# Nanobody recognition of the archaeal transcription factor Pcc1

Target, transcription factor Pcc1 from Archaea: MASCEARWVGERERAHALLSAIEADDPEMFTTELNELEDGQVELVVKVEGNSIPALQSTMDDLLACLAVAEASLDVIHD

Starting nanobody, numbered sequentially along the chain: DVQLVESGGGLVQPGGSLRLSCAASESISSSDYMAWYRQGPGEQRELVAVIVIEGFTVYADSVKGRFTISRDNAKNMVYLLMSNLRPEDTAVYYCNRYRGGPWGQGTQVTVSS

Structures and binding outcomes alike are computed here, not measured, and any of them may prove mistaken.

## CDR1, CDR2 and CDR3 across the target's helices

The first candidate, Y33→V/G55→L, is computed against the starting design, and the prediction is negative for binding. In the starting design, the side chain of Y33, in CDR1, hydrogen-bonds to the backbone of the target's L64 and packs against that helical residue. G55, in CDR2, pairs backbone to backbone with V9 on a target strand. With both substitutions the model settles on no reliable pose, so the new contacts cannot be read. One plausible reason is that valine lacks the hydroxyl with which tyrosine can hydrogen-bond. The starting design remains the best design so far.

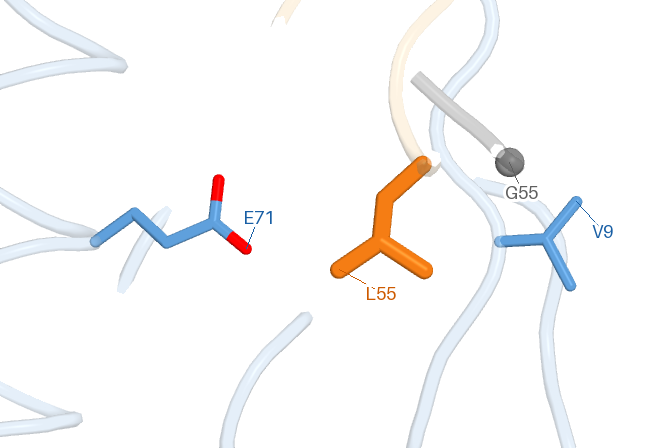
Close-up of G55→L laid onto the earlier design's pose, with the old side chain in gray, the new one in orange and the target's V9 and E71 in blue. These views use one predicted model apiece and draw its polar contacts as dashes; the text goes by what most predictions agree on, which may be fewer bonds.

For F56→W/Y98→H, the predicted outcome for engagement of the target is a loss relative to the best design so far. F56, in CDR2, rests against the target's W8, L64 and L67. Y98, in CDR3, packs on the target's D61 and L64 and hydrogen-bonds to both the side chain and the backbone of that D61. The modelled interface is too uncertain to show what W56 or H98 does instead. Tryptophan is bulkier than phenylalanine, which may not suit this apolar patch, but the pair cannot be separated. Neither substitution is kept.

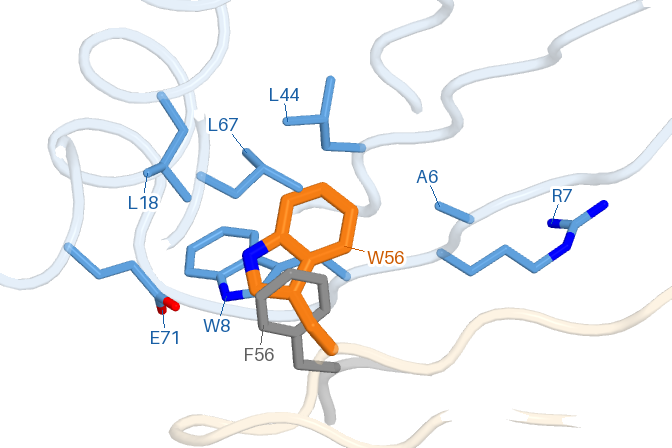
Close-up of F56→W, with the target's A6, R7, W8, L18, L44, L67 and E71.

F56→L/Y98→P in the binder is predicted to weaken binding to the target compared with the best design so far. The same two positions change, this time to a smaller apolar residue and to proline. The prediction again yields no dependable arrangement of the new side chains. Proline has neither the ring nor the hydroxyl of Y98, so losing the bonds to the target's D61 is a reasonable inference. What L56 contributes stays open, and the starting design stands.

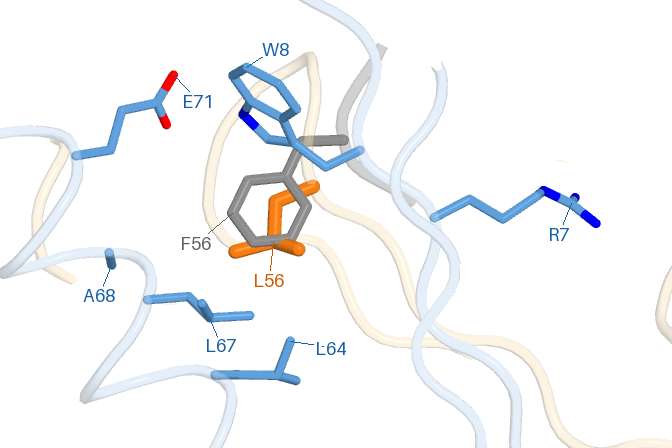
Close-up of F56→L, with the target's R7, W8, L64, L67, A68 and E71.

Computed Y33→G/Y98→N, set against the best design so far, is negative for binding. Both tyrosines that hydrogen-bond to the target's helical region are replaced at once. Glycine has no side chain to reach L64, and asparagine is polar but much smaller than tyrosine. The model finds no trustworthy placement for either. Loss of aromatic surface is a likely contributor, though the pair does not show which position matters more. Both tyrosines are retained.

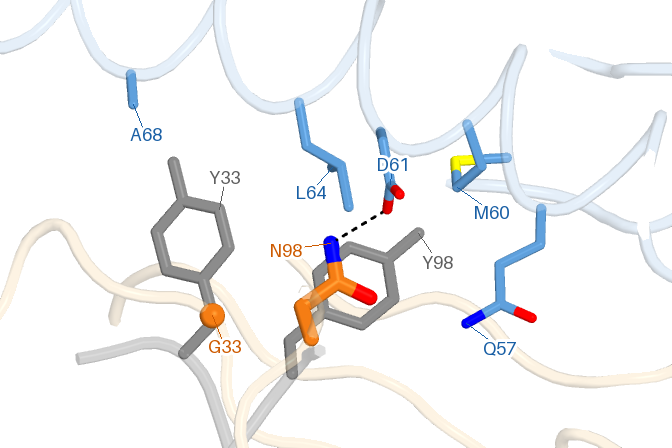
Close-up of Y33→G/Y98→N, with the target's Q57, M60, D61, L64 and A68.

## CDR2 positions 52 and 55

V52→L stands alone in the next candidate, and its predicted outcome for engagement of the target is a loss against the best design so far. V52, in CDR2, has no steady contact with the target, and the model gives no clear view of L52. The contacts therefore do not explain the result. Leucine's extra size may disturb its surroundings, but that is only a guess. V52 stays for now.

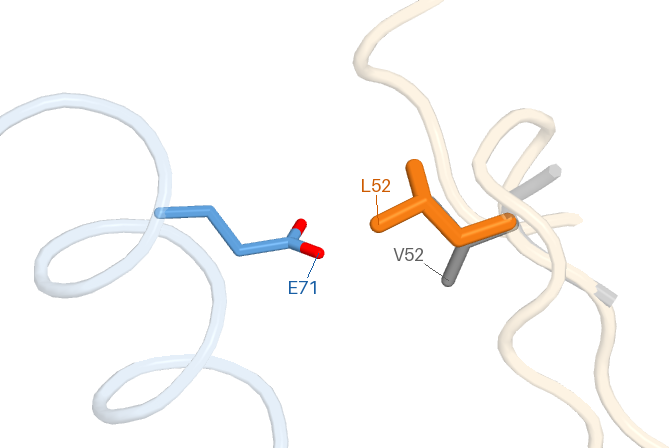
Close-up of V52→L, with the target's E71.

G55→N in the binder is predicted to strengthen binding to the target by a large margin over the best design so far. The backbone pairing with the target's V9 is preserved. The new side chain adds a hydrogen bond to V9's backbone and packs against the same residue. Because this is a single substitution, the predicted gain belongs to it. Asparagine's polar side chain plausibly suits the exposed backbone of a strand, where glycine offers nothing. N55 is carried forward in a new best design.

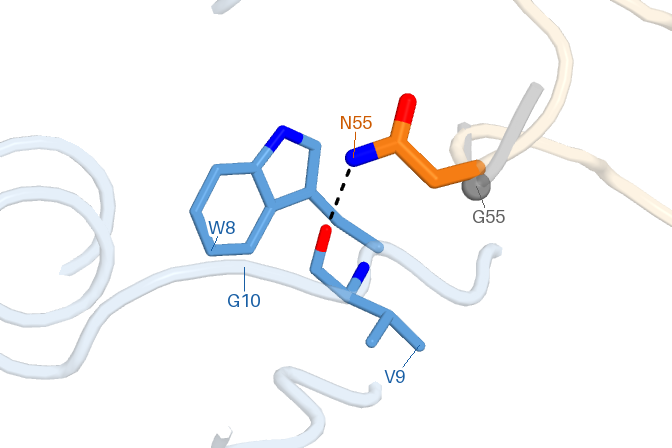
Close-up of G55→N, with the target's W8, V9 and G10.

## The apolar patch and the acidic residues

Computed V58→F/R99→F, compared with the best design so far, is strongly negative for binding. V58, in CDR2, packs on the target's A6 and M60. R99, in CDR3, forms a salt bridge with the target's D61, packs on it, and hydrogen-bonds to Q57. No confident new interface emerges from the model. Phenylalanine carries no charge, so F99 cannot replace the salt bridge, while F58 is much larger than valine. Either change could be responsible, and neither is carried forward.

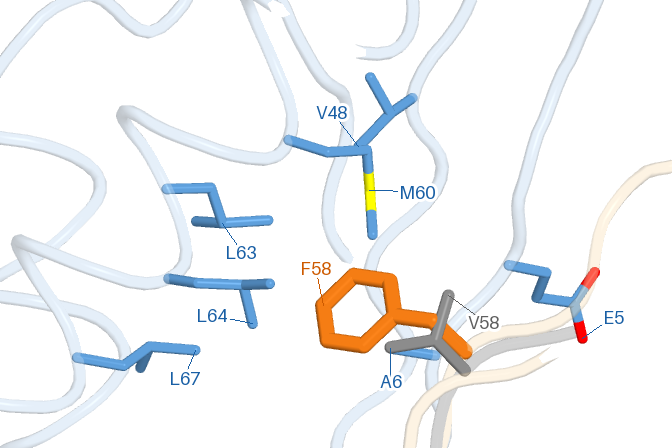
Close-up of V58→F, with the target's E5, A6, V48, M60, L63, L64 and L67.

For I53→R/F56→L, the predicted outcome for engagement of the target is an improvement on the best design so far. I53, in CDR2, has no steady target contact, whereas R53 forms a salt bridge with the target's E71. L56 still packs on the target's W8 and L67 but no longer on L64, and N55 loses its packing on V9. The new pairing of opposite charges is the likeliest source of the gain, since position 56 gives up contact, but the two were not separated. Both R53 and L56 are carried forward.

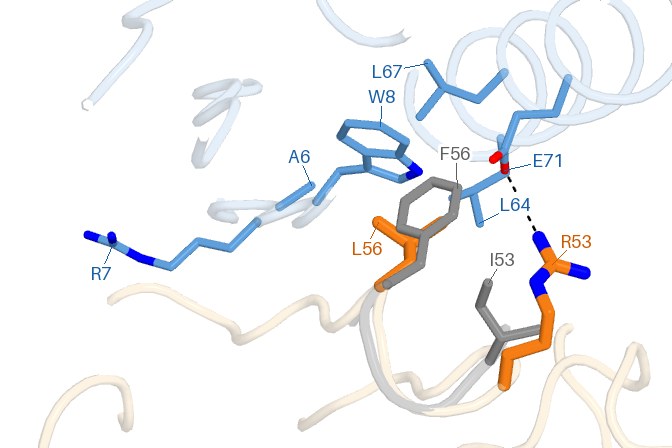
Close-up of I53→R/F56→L, with the target's A6, R7, W8, L64, L67 and E71.

Y33→F/L56→F in the binder is predicted to weaken binding to the target greatly relative to the best design so far. F56 recovers its packing on the target's L64 while keeping W8 and L67. F33 still packs on L64 but loses the hydrogen bond to that residue's backbone. The two tyrosine-like rings differ only by a hydroxyl, so its absence is a plausible cause of the drop. Y33 and L56 both remain in the best design so far.

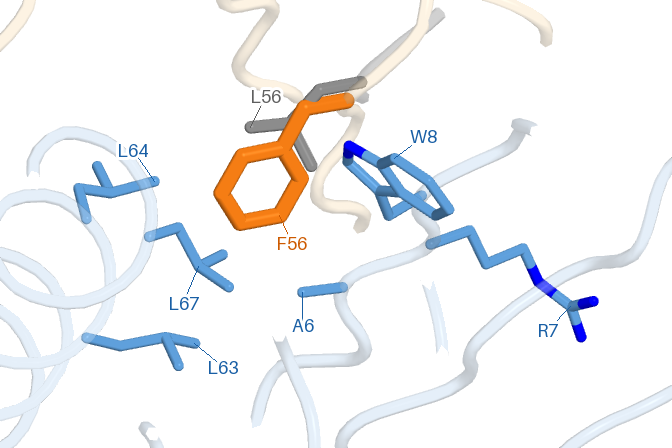
Close-up of L56→F, with the target's A6, R7, W8, L63, L64 and L67.

Computed L56→F/Y59→I, against the best design so far, is positive for binding. F56 again packs on the target's W8, L64 and L67. I59, in CDR2, keeps the backbone pairing with the target's E5 that Y59 made. N55 regains packing on V9 but loses its side-chain hydrogen bond to V9's backbone. The wider apolar contact of F56 may help. The same L56→F change also appeared in the preceding candidate, which suggests that Y33→F was the costly part there. F56 and I59 are carried forward.

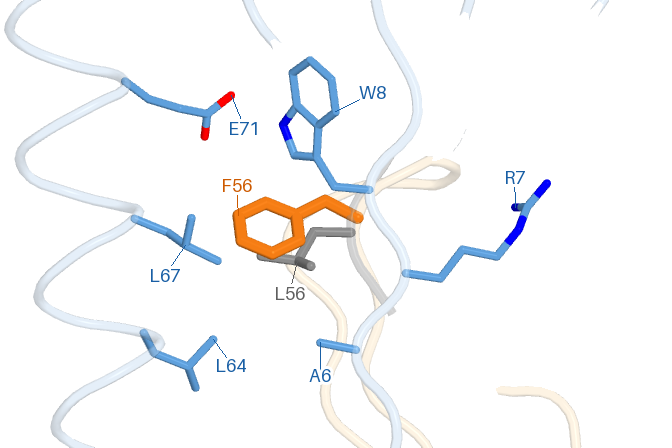
Close-up of L56→F, with the target's A6, R7, W8, L64, L67 and E71.

For V52→L/R99→G, the predicted outcome for engagement of the target is an improvement on the best design so far. L52 makes only a marginal contact with the target's E71. G99 makes no steady contact, so the salt bridge between R99 and the target's D61 disappears. Elsewhere, Y33 gains packing on the target's A68, while the binder's D61 again lies near the like-charged E5 of the target. These changes do not clearly explain the gain. V52→L alone was predicted to hurt the starting design, so its effect may depend on the surrounding residues. L52 and G99 are both carried forward.

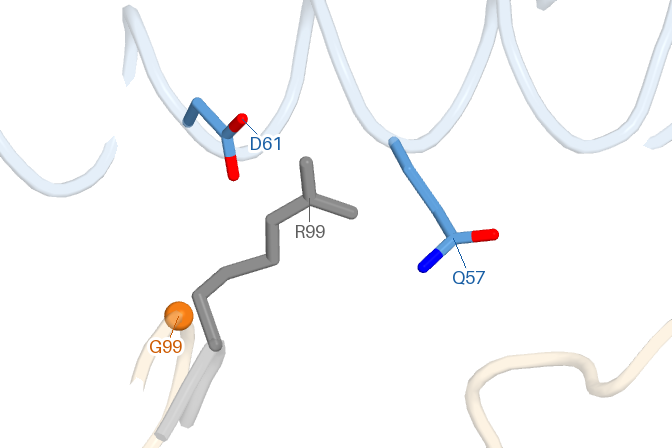
Close-up of R99→G, with the target's Q57 and D61.

## CDR2 between strand and helix

T57→G/V58→L in the binder is predicted to weaken binding to the target greatly compared with the best design so far. T57 pairs backbone to backbone with the target's R7, and V58 packs on the target's C4, A6 and M60. The model cannot place the altered residues with confidence. Leucine is larger than valine, so crowding at position 58 is one possibility, but the accompanying glycine prevents a firm assignment. T57 and V58 are retained.

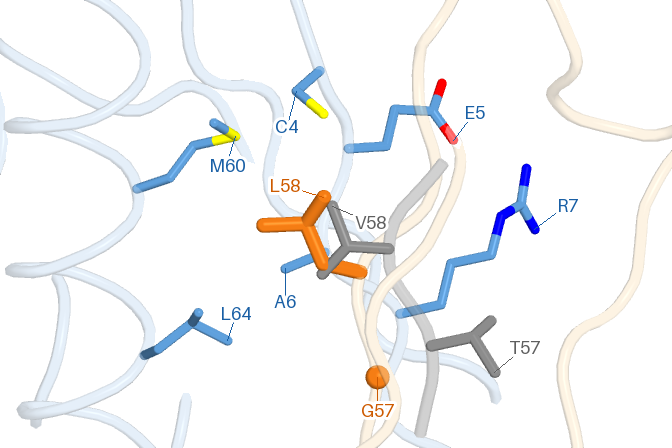
Close-up of T57→G/V58→L, with the target's C4, E5, A6, R7, M60 and L64.

Computed Y33→D/R53→E, set against the best design so far, is strongly negative for binding. D33 loses Y33's hydrogen bond to the backbone of the target's L64 and its packing on L64 and A68. E53 loses the salt bridge with the target's E71. Y98 also gives up its hydrogen bond to the backbone of the target's D61, and new packing of L52 on L64 does not compensate. Placing a negative charge opposite the acidic E71 should be unfavorable, though D33 may cost just as much. Y33 and R53 stay.

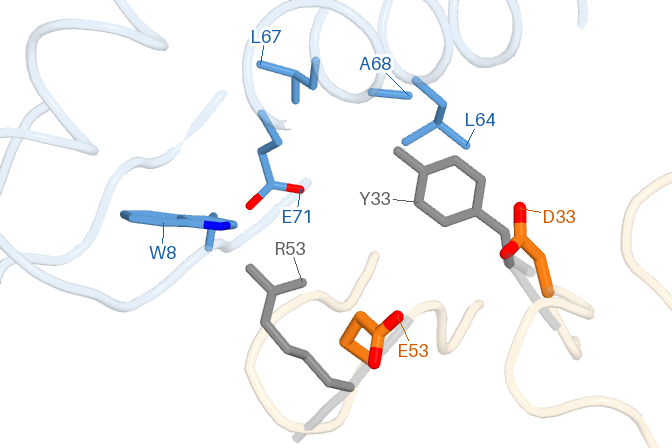
Close-up of Y33→D/R53→E, with the target's W8, L64, L67, A68 and E71.

For F56→Y/V58→Y, the predicted outcome for engagement of the target is a large loss relative to the best design so far. F56 packs on the target's W8, L64 and L67, and V58 on C4, A6 and M60. The interface with two new tyrosines is not resolved reliably. Both substitutions add a polar hydroxyl to side chains that sit among largely apolar residues, a plausible penalty that cannot be divided between them. F56 and V58 remain.

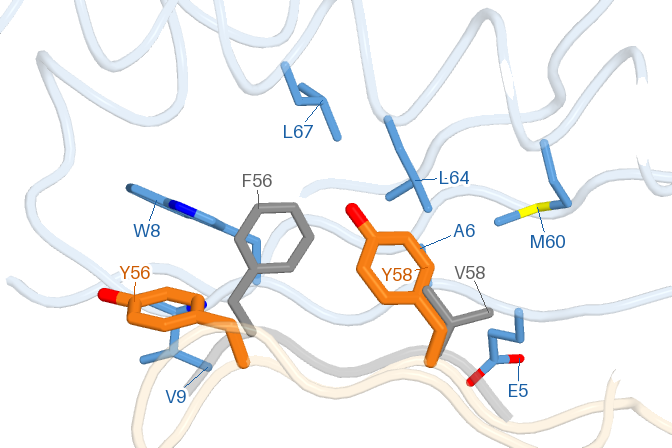
Close-up of F56→Y/V58→Y laid onto the earlier design's pose, with the target's E5, A6, W8, V9, M60, L64 and L67.

N55→L in the binder is predicted to weaken binding to the target greatly against the best design so far. N55 pairs backbone to backbone with the target's V9 and packs on it. The model offers no settled contacts for L55. As a single substitution, this one isolates the position: the predicted loss comes from replacing asparagine with leucine. Leucine's apolar side chain may be poorly matched to a site beside strand backbone. N55 is kept.

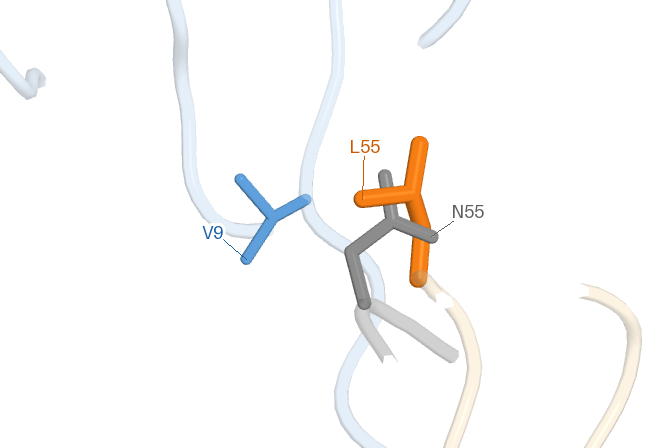
Close-up of N55→L, with the target's V9.

## Y33 and the flank of CDR2

Computed Y33→V/I59→F, compared with the best design so far, is strongly negative for binding. V33 has no steady contact with the target, losing both the hydrogen bond to L64's backbone and the packing on L64 and A68. F59 keeps the backbone pairing with the target's E5. L52 gains packing on L64, while V58 loses its contact with C4. The smaller, hydroxyl-free valine is the more visible deficit, although F59 cannot be cleared. Y33 and I59 are retained.

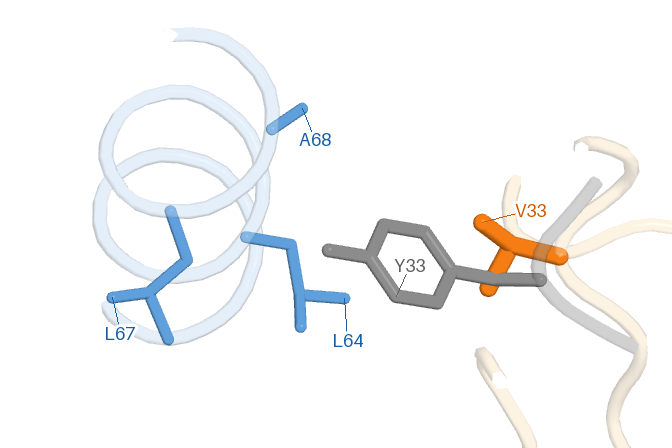
Close-up of Y33→V, with the target's L64, L67 and A68.

For Y33→D/N55→D, the predicted outcome for engagement of the target is a large loss against the best design so far. The two positions lie at different parts of the interface: Y33 on the target's L64 and A68, N55 on V9. No convincing pose is available for either aspartate. The pair adds two negative charges to a binder facing a target site that already contains acidic residues, which may well be unfavorable. The original residues at both positions stay in place.

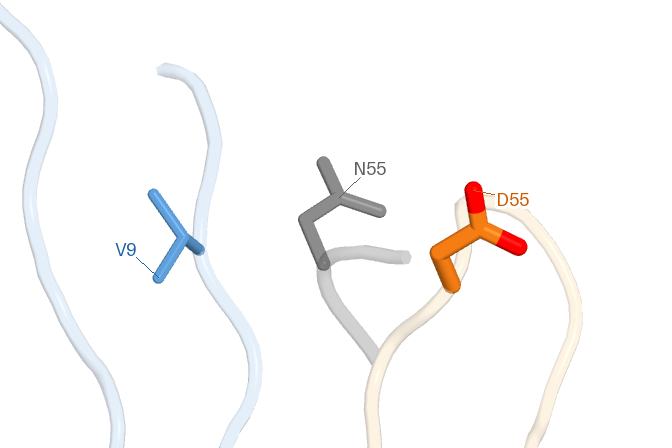
Close-up of N55→D laid onto the earlier design's pose, with the target's V9.

Y33→W/R53→Y in the binder is predicted to weaken binding to the target greatly relative to the best design so far. Before the change, Y33 contacts L64 and A68 of the target, and R53 forms the salt bridge with E71. The new contacts remain unresolved. Y53 has no positive charge with which to replace that salt bridge, a likely part of the loss, while the contribution of the larger W33 is unknown. Y33 and R53 are kept.

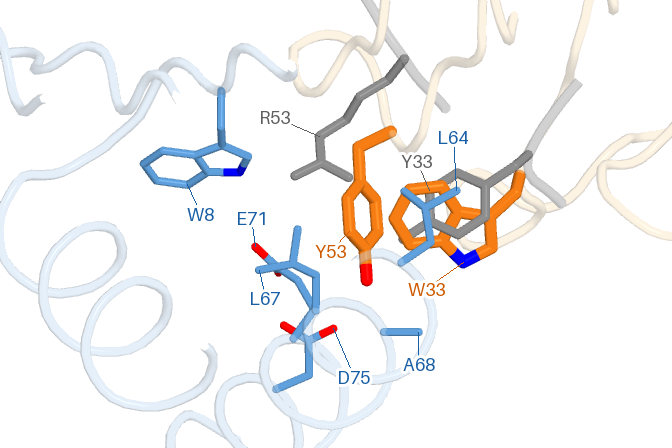
Close-up of Y33→W/R53→Y, with the target's W8, L64, L67, A68, E71 and D75.

Computed V50→S/I59→V, against the best design so far, is strongly negative for binding. V50, in CDR2, makes only a faint contact with the target's L64, and I59 pairs through its backbone with E5. The model does not define either replacement's contacts. Serine is smaller and more polar than valine, which may matter near L64, but such slight initial contact leaves the size of the loss largely unexplained. V50 and I59 remain.

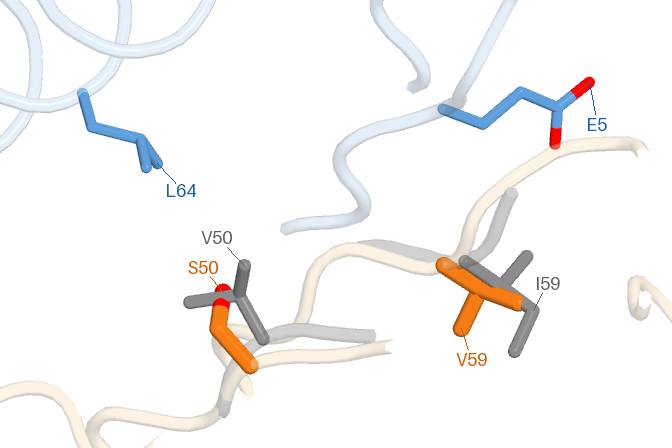
Close-up of V50→S/I59→V, with the target's E5 and L64.

## The overall best design

The overall best is the candidate that introduced V52→L/R99→G, predicted to be far better than the starting design. It differs from the start by V52→L, I53→R, G55→N, Y59→I and R99→G; position 56 is phenylalanine, as it was originally.

Overall best sequence: DVQLVESGGGLVQPGGSLRLSCAASESISSSDYMAWYRQGPGEQRELVAVILRENFTVIADSVKGRFTISRDNAKNMVYLLMSNLRPEDTAVYYCNRYGGGPWGQGTQVTVSS

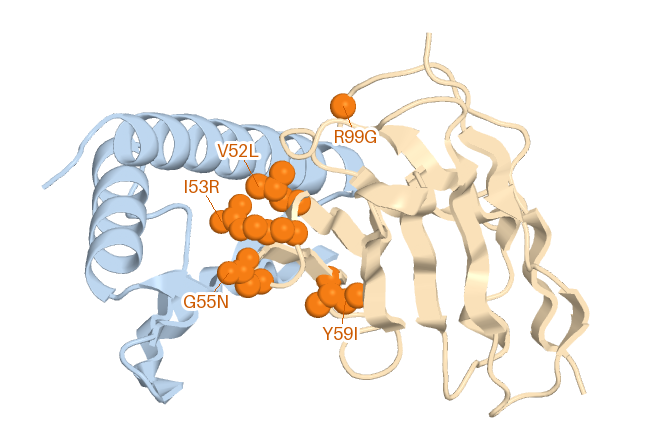
The whole final complex, with the target in pale blue, the binder in pale orange and the side chains that differ from the start as orange spheres.

## What this target wants from a binder

The predictions favor a binder that lines its CDR2 backbone along the target's strand and sets aromatic side chains against the neighboring helices. N55 is the best-supported choice: asparagine improved on glycine by itself, and leucine at the same position was sharply worse by itself. Aspartate also fared badly there, but only alongside Y33→D.

At position 33, the predictions favor tyrosine, which combines packing on the target's L64 and A68 with a side-chain hydrogen bond to L64's backbone. Valine, glycine, phenylalanine, aspartate and tryptophan all appeared in losing candidates. Each had a partner, so the individual costs are uncertain, but phenylalanine's result points toward the hydroxyl. Y98 looks similarly useful for its bonds to the target's D61; histidine, proline and asparagine were all in losing pairs.

Position 56 calls for an apolar side chain against the target's W8 and L67, with phenylalanine also reaching L64. Leucine is not ruled out, since it appeared in both a losing and a winning pair. At position 58, the predictions favor compact valine: phenylalanine, leucine and tyrosine all came with losses, though never alone.

Position 53 favors a positive charge facing the target's E71. Arginine arrived with a gain, while glutamate and tyrosine belonged to losing pairs. By contrast, the salt bridge from R99 to the target's D61 seems dispensable in the later design, where glycine replaced it alongside V52→L. Leucine at 52 appears to depend on context.

Positions 57 and 59 meet the target through their backbones, at R7 and E5, yet side-chain changes there are not automatically safe. Isoleucine at 59 was part of a gain, and phenylalanine and valine were part of losses. In the framework, K64 pairs with the target's E5 and the binder's D61 bonds to S3; neither was varied, so their importance is untested.

Overall, the predictions advise against added negative charge near the target's acidic residues, bulk at position 58, and loss of the tyrosine at position 33.